Interviewer: The target is a Bet v I/Major latex protein domain-containing protein from Brassicaceae, possibly just one domain of it: MEEASRAEQWQGKVSVTLLKAKADQIWPLFTDFFNLNKWLPTIRTCYGIYGEPGCIRFCSGSGSGWSKEKLVAVDPVERVMRYEIVESNIGFESYVSTVKVSPRGEVGDVDGCVVEWSFTVDPVRGMSLDGLVKSYEEALGVITKNMEESLF

The starting design is a 75-residue minibinder: EKSNQVGKEEYREIMRRIRAASPEEREAVVLEIAKDILEAMGEDDEDNRLALRHLLSQMVGKELADRVMEALARQ

Computed backbone of the complex, before any changes:
Amino acid sequence: MEEASRAEQWQGKVSVTLLKAKADQIWPLFTDFFNLNKWLPTIRTCYGIYGEPGCIRFCSGSGSGWSKEKLVAVDPVERVMRYEIVESNIGFESYVSTVKVSPRGEVGDVDGCVVEWSFTVDPVRGMSLDGLVKSYEEALGVITKNMEESLF
Amino acid sequence: EKSNQVGKEEYREIMRRIRAASPEEREAVVLEIAKDILEAMGEDDEDNRLALRHLLSQMVGKELADRVMEALARQ
């Protein structure tokens, strides 16, 4: 029997705990919005025109996949950054992503930090939610490892 | 010298040059700007050219951006 209704959005959340880099060391690397490909080599190009929230980075990787990603909010107190994919050729519709960088523990500047990366998106043809979450886990691991190594 | 963005002062100067160009000269001026941006991206590859087309479209509209990208491909 064919389902006629629109499917619920997919939701995913992944996190990494870093043991050395503090939140205030990692957070600026994420808000350096046009340098994502410095940390995640599967993105070959990451480029845009300077700006505040509202600016767009164009990202493309190996193969022909690309996305235009709009920075929609930055909260430097809570260390939360939100972006949307406003156009892509890889089937992402209604995509919103949030990056949050938190201190470890309750005492603020304890060594290390936790990076959370979450998204909502309409179901993507040719993918599974579990597959997408797994790819995000792998990407976040690579990103944060490279970031932490750059600091020490 | 690689750069992942057109910076604030650079963008201001780019737009000044484009606004100052006559209609007859505008495509040539934008082509010069495109070459400079592509060089700043580091590598001349398909990903960087796609990013460049996006940037030009944002700055001067799709029609002129496409003509400039076609002219760039002929070089």
């Amino acid at each position: 029997m064919e389902e006629a209704s629109r499917a619920e959005q997919w939701q995913g959340k992944v996190s990494v705990t870093l043991l050395k880099a503090k939140a205030d060391q990692i957070w600026p690397l994420f808000t350096d919005f046009f340098n994502l490909n410095k940390w995640l080599p599967t993105i070959r190009t990451c480029y845009g025109i300077y700006g505040e929230p509202g600016c767009i980075r164009f990202c493309s990787g190996s193969g022909s996949g690309w996305s235009k990603e709009k920075l929609v909010a930055v909260d430097p107190v809570e260390r939360v950054m939100r972006y949307e994919i406003v156009e892509s050729n890889i089937g992402f519709e209604s995509y919103v992503s949030t990056v949050k960088v938190s201190p470890r523990g309750e005492v603020g500047d304890v060594d290390g930090c936790v990076v959370e990366w979450s998204f909502t998106v309409d179901p993507v043809r040719g993918m599974s939610l579990d597959g997408l979450v797994k790819s995000y886990e792998e990407a976040l691991g690579v990103i944060t490892k490279n970031m932490e190594e750059s600091l020490f | 010298e690689k750069s992942n963005q057109v910076g604030k002062e650079e963008y201001r100067e780019i737009m000044r040059r484009i606004r100052a160009a006559s209609p007859e000269e505008r495509e040539a001026v934008v082509l010069e700007i495109a070459k400079d941006i592509l060089e700043a991206m580091g590598e001349d590859d398909e990903d960087n050219r796609l990013a460049l087309r996006h940037l030009l479209s944002q700055m001067v509209g799709k029609e002129l951006a496409d003509r400039v990208m076609e002219a760039l491909a002929r070089q």

How does it sit?

Designer: All structures and outcomes here are computed, not measured. The binder's N-terminal loop runs along the target, with Asn4 and Val6 making backbone hydrogen bonds in the stretch from target Gly48 to Tyr50. Helix 1 touches target Ile49 and Tyr50, and helix 2 meets Tyr47. Helix 3 lies across the target's strands, covering Tyr47, Phe58 and the adjoining Ile49, with a salt bridge to Arg44.

Interviewer: The first round substitutes Lys8→Trp/Asp47→Gln in the binder. Lys8 rests on target Tyr50, while Asp47 makes that salt bridge and hydrogen-bonds to target Ser60. Verdict?

Designer: Strongly detrimental, by prediction. Trp8 finds no stable contact. Gln47 keeps the Ser60 bond and reaches the target backbone at Gly61 and Gly63, but loses the salt bridge. Either substitution could be responsible, and the start remains the working design.

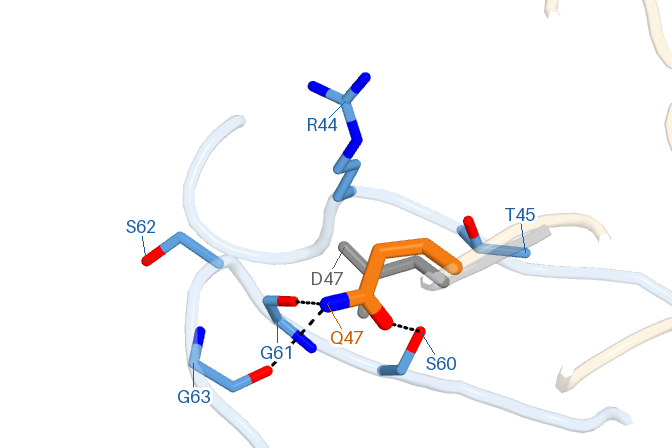
Asp47→Gln near target Arg44, Ser60, Gly61 and Gly63, with the old side chain gray, the new one orange and target residues blue. Only one of the repeated predictions is pictured each time, with dashes for its possible hydrogen bonds; the text goes by what most predictions agree on, which may be fewer bonds.

Interviewer: Gln5 touches target Phe34. His54 contacts target Phe58 and hydrogen-bonds to Lys68. Should Gln5→Arg/His54→Ser go forward?

Designer: Yes; it is predicted to boost binding and becomes the working design. Arg5 keeps Phe34 and adds a salt bridge to target Asp32. Ser54 still touches both partners, without the hydrogen bond, and binder Gln58 now reaches target Ile56. The new charge pair plausibly helps, though this round cannot separate the substitutions.

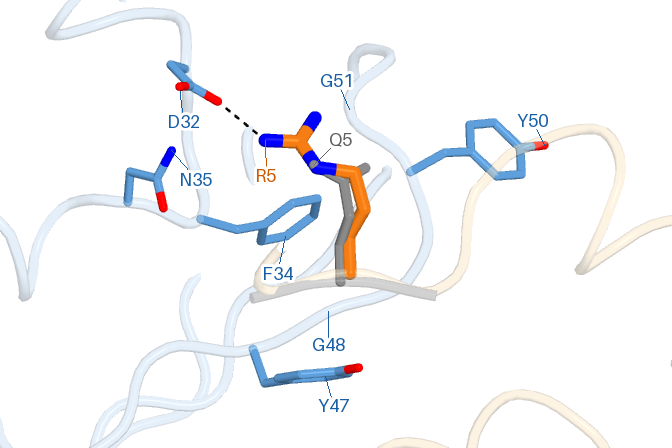
Gln5→Arg with target Asp32, Phe34 and Asn35.

Interviewer: Leu50 lies against target Phe58. With Leu50→Met, does the binder become less sticky?

Designer: No, about equally sticky in the model, so leucine stays. Methionine touches the same ring, suggesting that either hydrophobic chain serves.

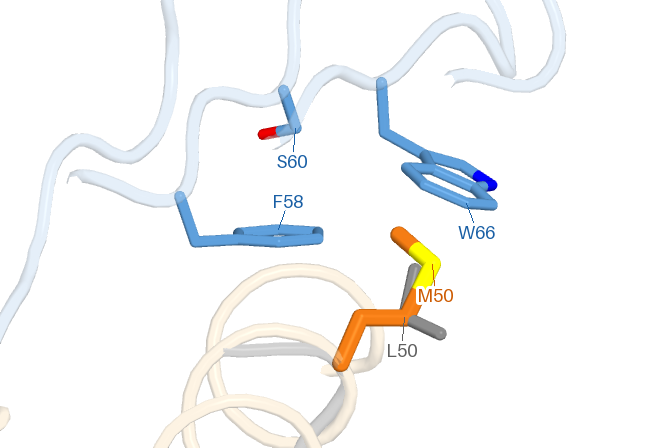
Leu50→Met with target Phe58, Ser60 and Trp66.

Interviewer: Leu55 sits on target Tyr47 and Gly48. Is Leu55→Phe bad news for binding?

Designer: Yes, predicted binding suffers badly, and it is dropped. The ring also reaches target Ile49 and Phe58, but binder Gln58 loses Ile49, and binder Asn4 loses hydrogen bonds to target Asn37 and Cys46. The extra bulk may disturb how the helix settles.

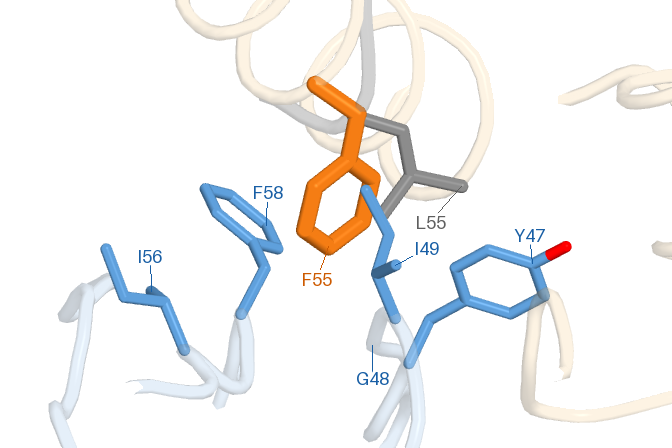
Leu55→Phe with target Tyr47, Gly48, Ile49 and Phe58.

Interviewer: Binder Gln58 lies against target Ile49 and Ile56. Verdict on Gln58→Phe?

Designer: Very detrimental to computed binding, so glutamine stays. Phenylalanine touches both isoleucines, while binder Asn4 loses the same hydrogen bonds. A ring beside hydrophobic partners sounds suitable, and the contacts don't clearly explain the large penalty.

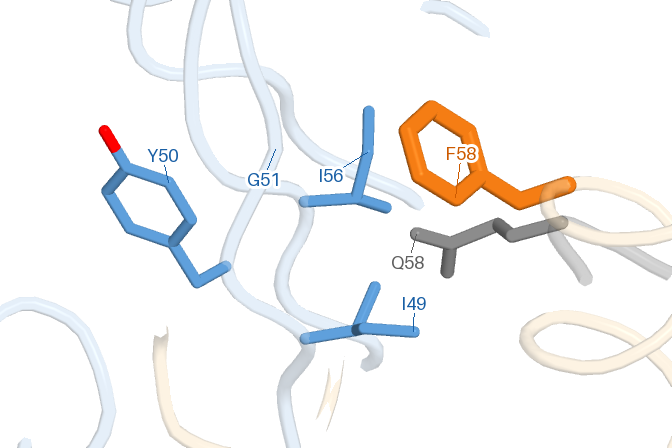
Gln58→Phe with target Ile49 and Ile56.

Interviewer: Arg5 contacts target Asp32 and Phe34. Val6 touches target Ile49 and pairs with the backbone on either side. Should Arg5→Ala/Val6→Ile be kept?

Designer: No; it is expected to undermine binding. Ile6 preserves valine's contacts, and Ala5 still touches Phe34, but the salt bridge disappears. That loss is a likely contributor, although helix 3 also loses contact with target Lys68 and Ile56.

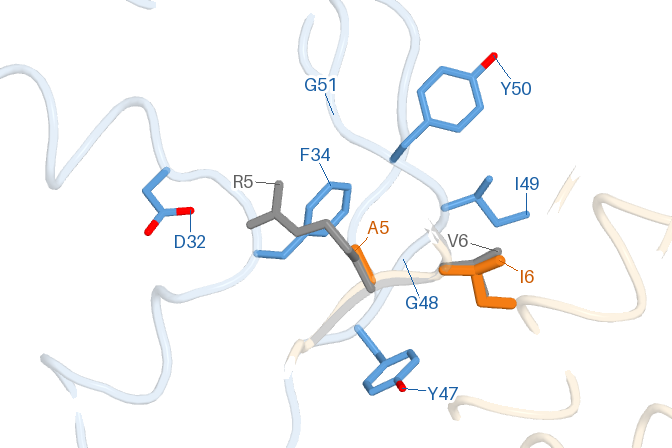
Arg5→Ala/Val6→Ile with target Asp32, Phe34 and Ile49.

Interviewer: Arg5→Ser alone changes that same partner of target Asp32 and Phe34. Is the binder less sticky?

Designer: Yes, predicted to be less sticky, so arginine stays. Serine keeps Phe34 but offers Asp32 no positive charge. This isolates arginine's contribution and supports the salt bridge as the reason.

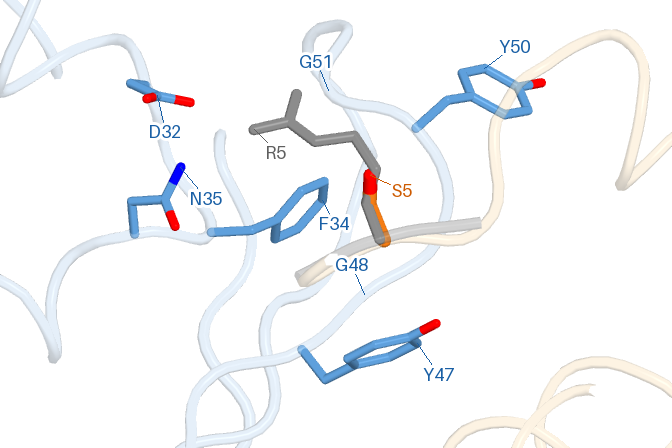
Arg5→Ser with target Asp32 and Phe34.

Interviewer: Ser3 only grazes target Tyr47, and Ala51 sits against target Phe58. Is Ser3→Ala/Ala51→Glu bad news?

Designer: Yes, modelled binding suffers greatly, and the pair is discarded. The binder cannot be placed reliably, so there are no new contacts to interpret. Putting a longer, charged chain in alanine's space may be costly, but that substitution isn't isolated.

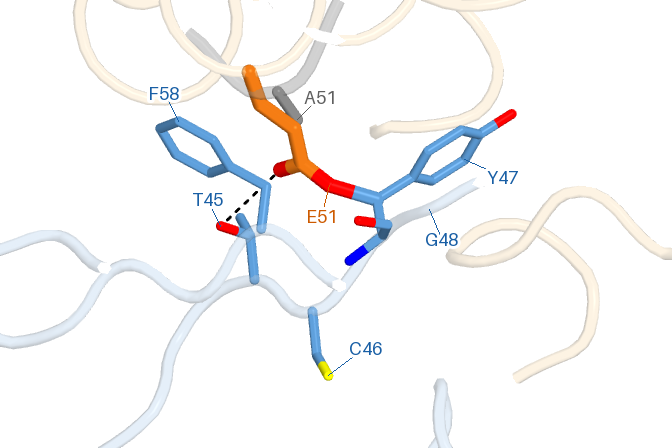
Ala51→Glu with target Thr45, Tyr47 and Phe58.

Interviewer: Lys8 touches target Tyr50, and Gln58 touches target Ile49 and Ile56. Verdict on Lys8→Val/Gln58→Met?

Designer: Strongly detrimental in the prediction, so neither is kept. Val8 retains Tyr50, while Met58 keeps Ile49 and trades Ile56 for target Gly51. The binder's loop contacts also shift, with Asn4 no longer resting on target Phe34. The blame cannot be divided between the two.

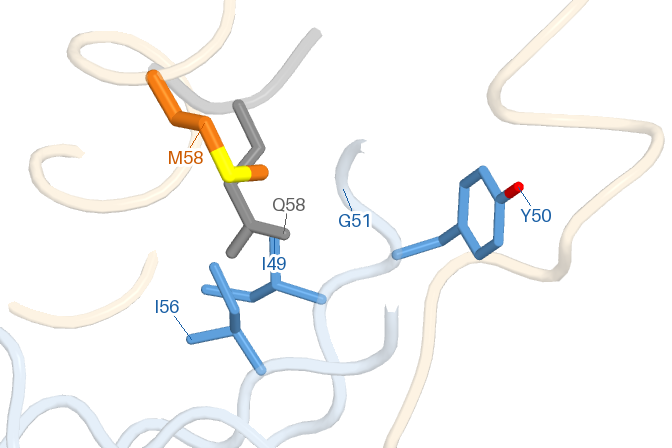
Gln58→Met with target Ile49, Gly51 and Ile56.

Interviewer: Met41, in helix 2, leans on target Tyr47. Should Met41→Ser go forward?

Designer: No; it is predicted to undermine binding severely. No dependable bound arrangement emerges. A short, polar serine probably cannot cover the tyrosine ring as methionine does.

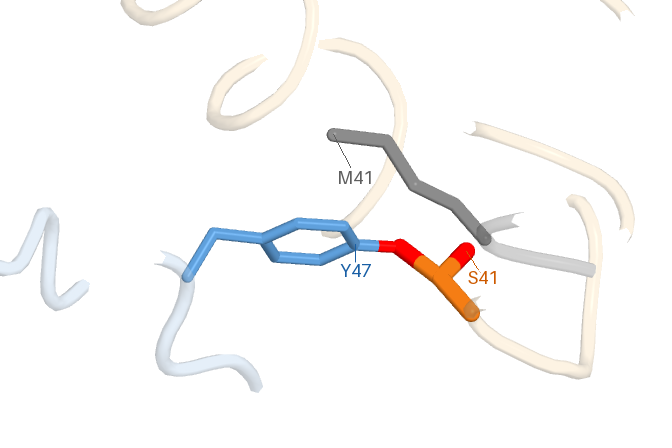
Met41→Ser with target Tyr47.

Interviewer: Leu55 covers target Tyr47 and Gly48, and Met59 covers target Ile49. Does Leu55→Ala/Met59→Asn make the binder less sticky?

Designer: Yes, far less sticky by prediction, so both are dropped. Ala55 touches only Ile49, Asn59 scarcely reaches it, and binder Gln58 loses it. Together they probably remove too much hydrophobic surface.

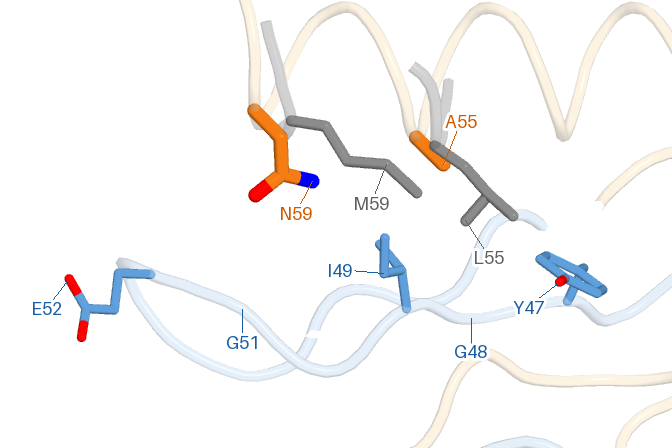
Leu55→Ala/Met59→Asn with target Tyr47, Gly48 and Ile49.

Interviewer: Binder Asp47 pairs with target Arg44 and hydrogen-bonds to Ser60. Is Asp47→Arg bad news?

Designer: Yes, computed binding falls sharply, and aspartate stays. Arginine hydrogen-bonds to the target backbone from Gly61 to Gly63, but puts a positive charge beside Arg44. As with glutamine earlier, added backbone bonds seem a poor replacement for the salt bridge.

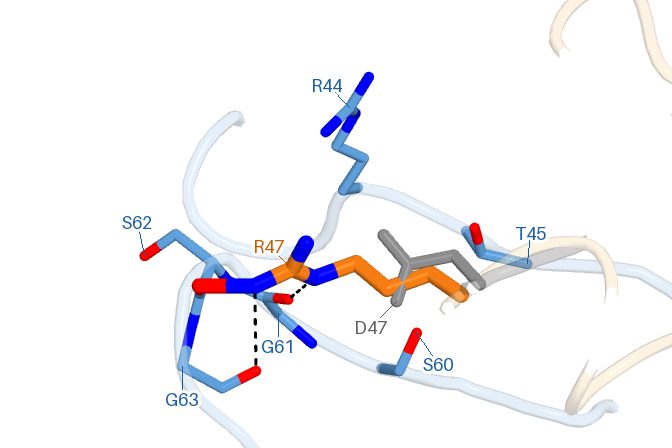
Asp47→Arg with target Arg44, Ser60, Gly61, Ser62 and Gly63.

Interviewer: Ala51 meets target Phe58, and binder Gln58 meets target Ile49 and Ile56. Verdict on Ala51→Lys/Gln58→Leu?

Designer: Heavily detrimental in the model, so the working design stands. The binder's placement is too uncertain to read contacts. Lysine may crowd the interface, but other variants replacing Gln58 also fare poorly, so either could matter.

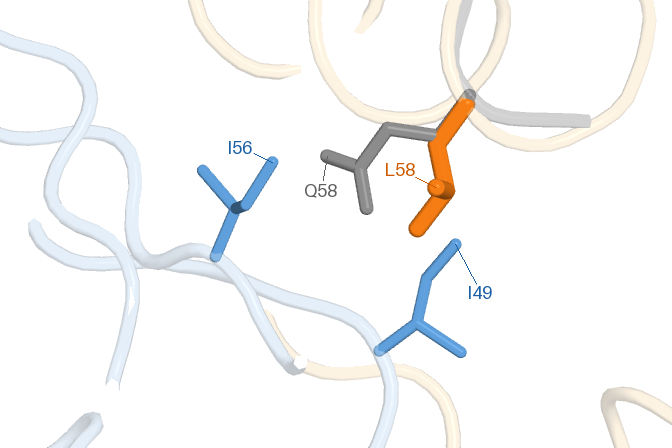
Gln58→Leu, laid onto the earlier design's pose, with target Ile49 and Ile56.

Interviewer: Leu55 rests on target Tyr47 and Gly48. Should Leu55→Val be carried forward?

Designer: Yes; it is expected to boost binding and joins the working design. Valine keeps both contacts and adds target Ile49, while binder Val6 and Ile37 regain Tyr47. A compact hydrophobic chain may let its neighbours settle closer. Binder Asn4 loses hydrogen bonds to target Asn37, Cys46 and Gly48, so such losses alone are unlikely to explain the earlier setbacks.

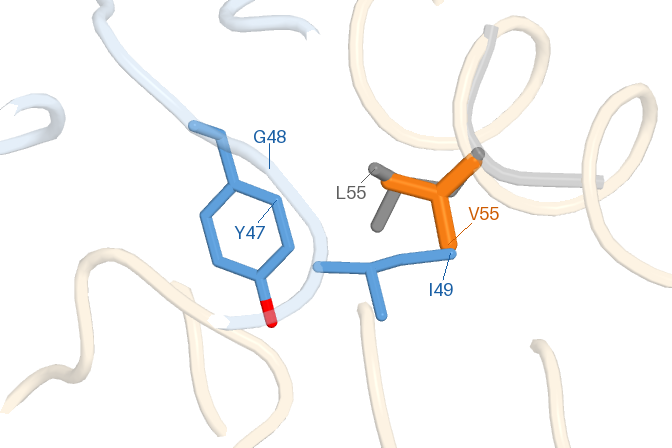
Leu55→Val with target Tyr47, Gly48 and Ile49.

Interviewer: Binder Glu32, in helix 2, has no persistent contact with the target. Is Glu32→Asp less sticky?

Designer: No, predicted stickiness is about equal, and glutamate stays. Aspartate keeps the charge and likewise makes no lasting contact, which probably explains it.

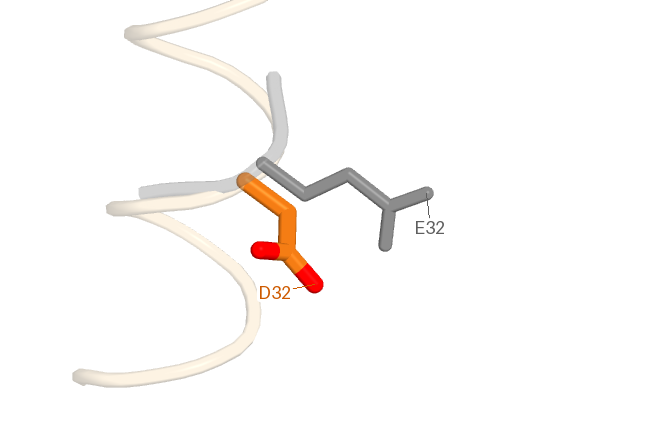
Glu32→Asp, with no target residue close enough to be drawn.

Interviewer: Leu50 still touches target Phe58. With Val55 in place, is Leu50→Met bad news?

Designer: No, it's neutral news in the prediction, so leucine remains. Methionine again meets Phe58 and apparently adds nothing.

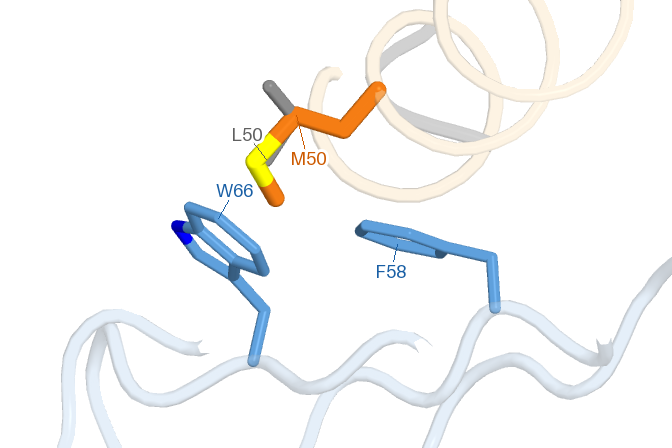
Leu50→Met with target Phe58 and Trp66.

Interviewer: Ala51 touches target Phe58, and Val55 spans target Tyr47, Gly48 and Ile49. Verdict on Ala51→Lys/Val55→Ile?

Designer: Strongly detrimental to predicted binding, and neither is kept. Ile55 retains valine's partners, but Lys51 leaves Phe58 for target Thr45 and Tyr47, and binder Val6 and Ile37 lose Tyr47. Crowding by lysine would fit the other variants at position 51, though isoleucine could contribute.

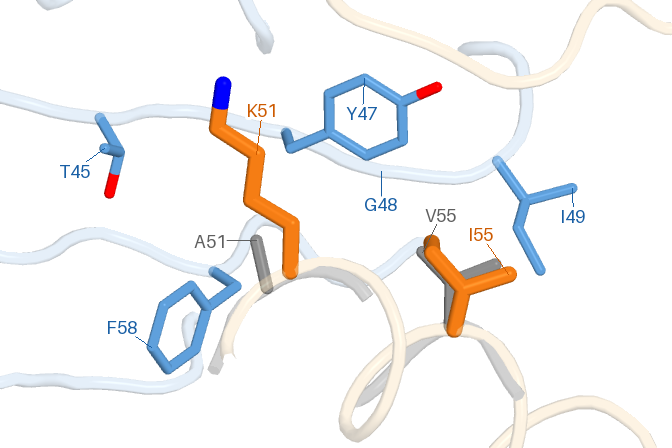
Ala51→Lys/Val55→Ile with target Thr45, Tyr47, Ile49 and Phe58.

Interviewer: Which design is best overall?

Designer: The one carrying Gln5→Arg/His54→Ser/Leu55→Val, predicted to bind far better than the start, with a confidently modelled interface: EKSNRVGKEEYREIMRRIRAASPEEREAVVLEIAKDILEAMGEDDEDNRLALRSVLSQMVGKELADRVMEALARQ

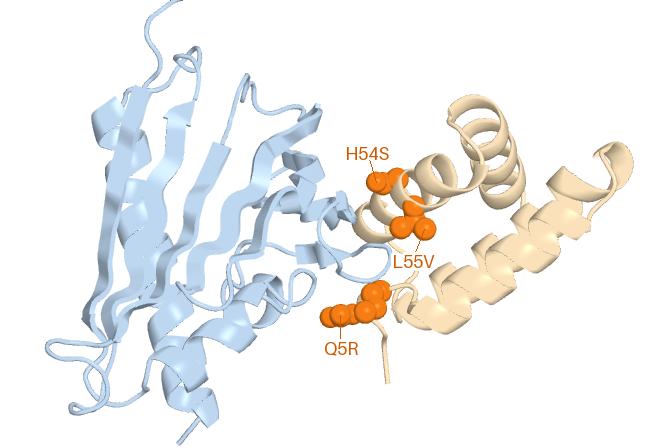
The whole final complex, with the target pale blue, the binder pale orange and side chains that differ from the start as orange spheres.

Interviewer: What does this target want from a binder?

Designer: The predictions favor a closely fitted hydrophobic centre flanked by complementary charges. Binder Arg5 pairs with target Asp32, and binder Asp47 with target Arg44, while binder Val6 holds the backbone pairing. In the centre, they favor Met41 over target Tyr47 and a compact valine at 55, with Met59 covering target Ile49. Binder position 50 accepts leucine or methionine, and 58 does best as glutamine among the residues tried. Alanine looks preferable at 51, although it only ever changes alongside another residue, and Ser54's own contribution is unknown.

They argue against breaking either salt bridge, placing phenylalanine at 55 or 58, putting long charged chains at 51, or stripping the hydrophobic cover from target Tyr47 and Ile49.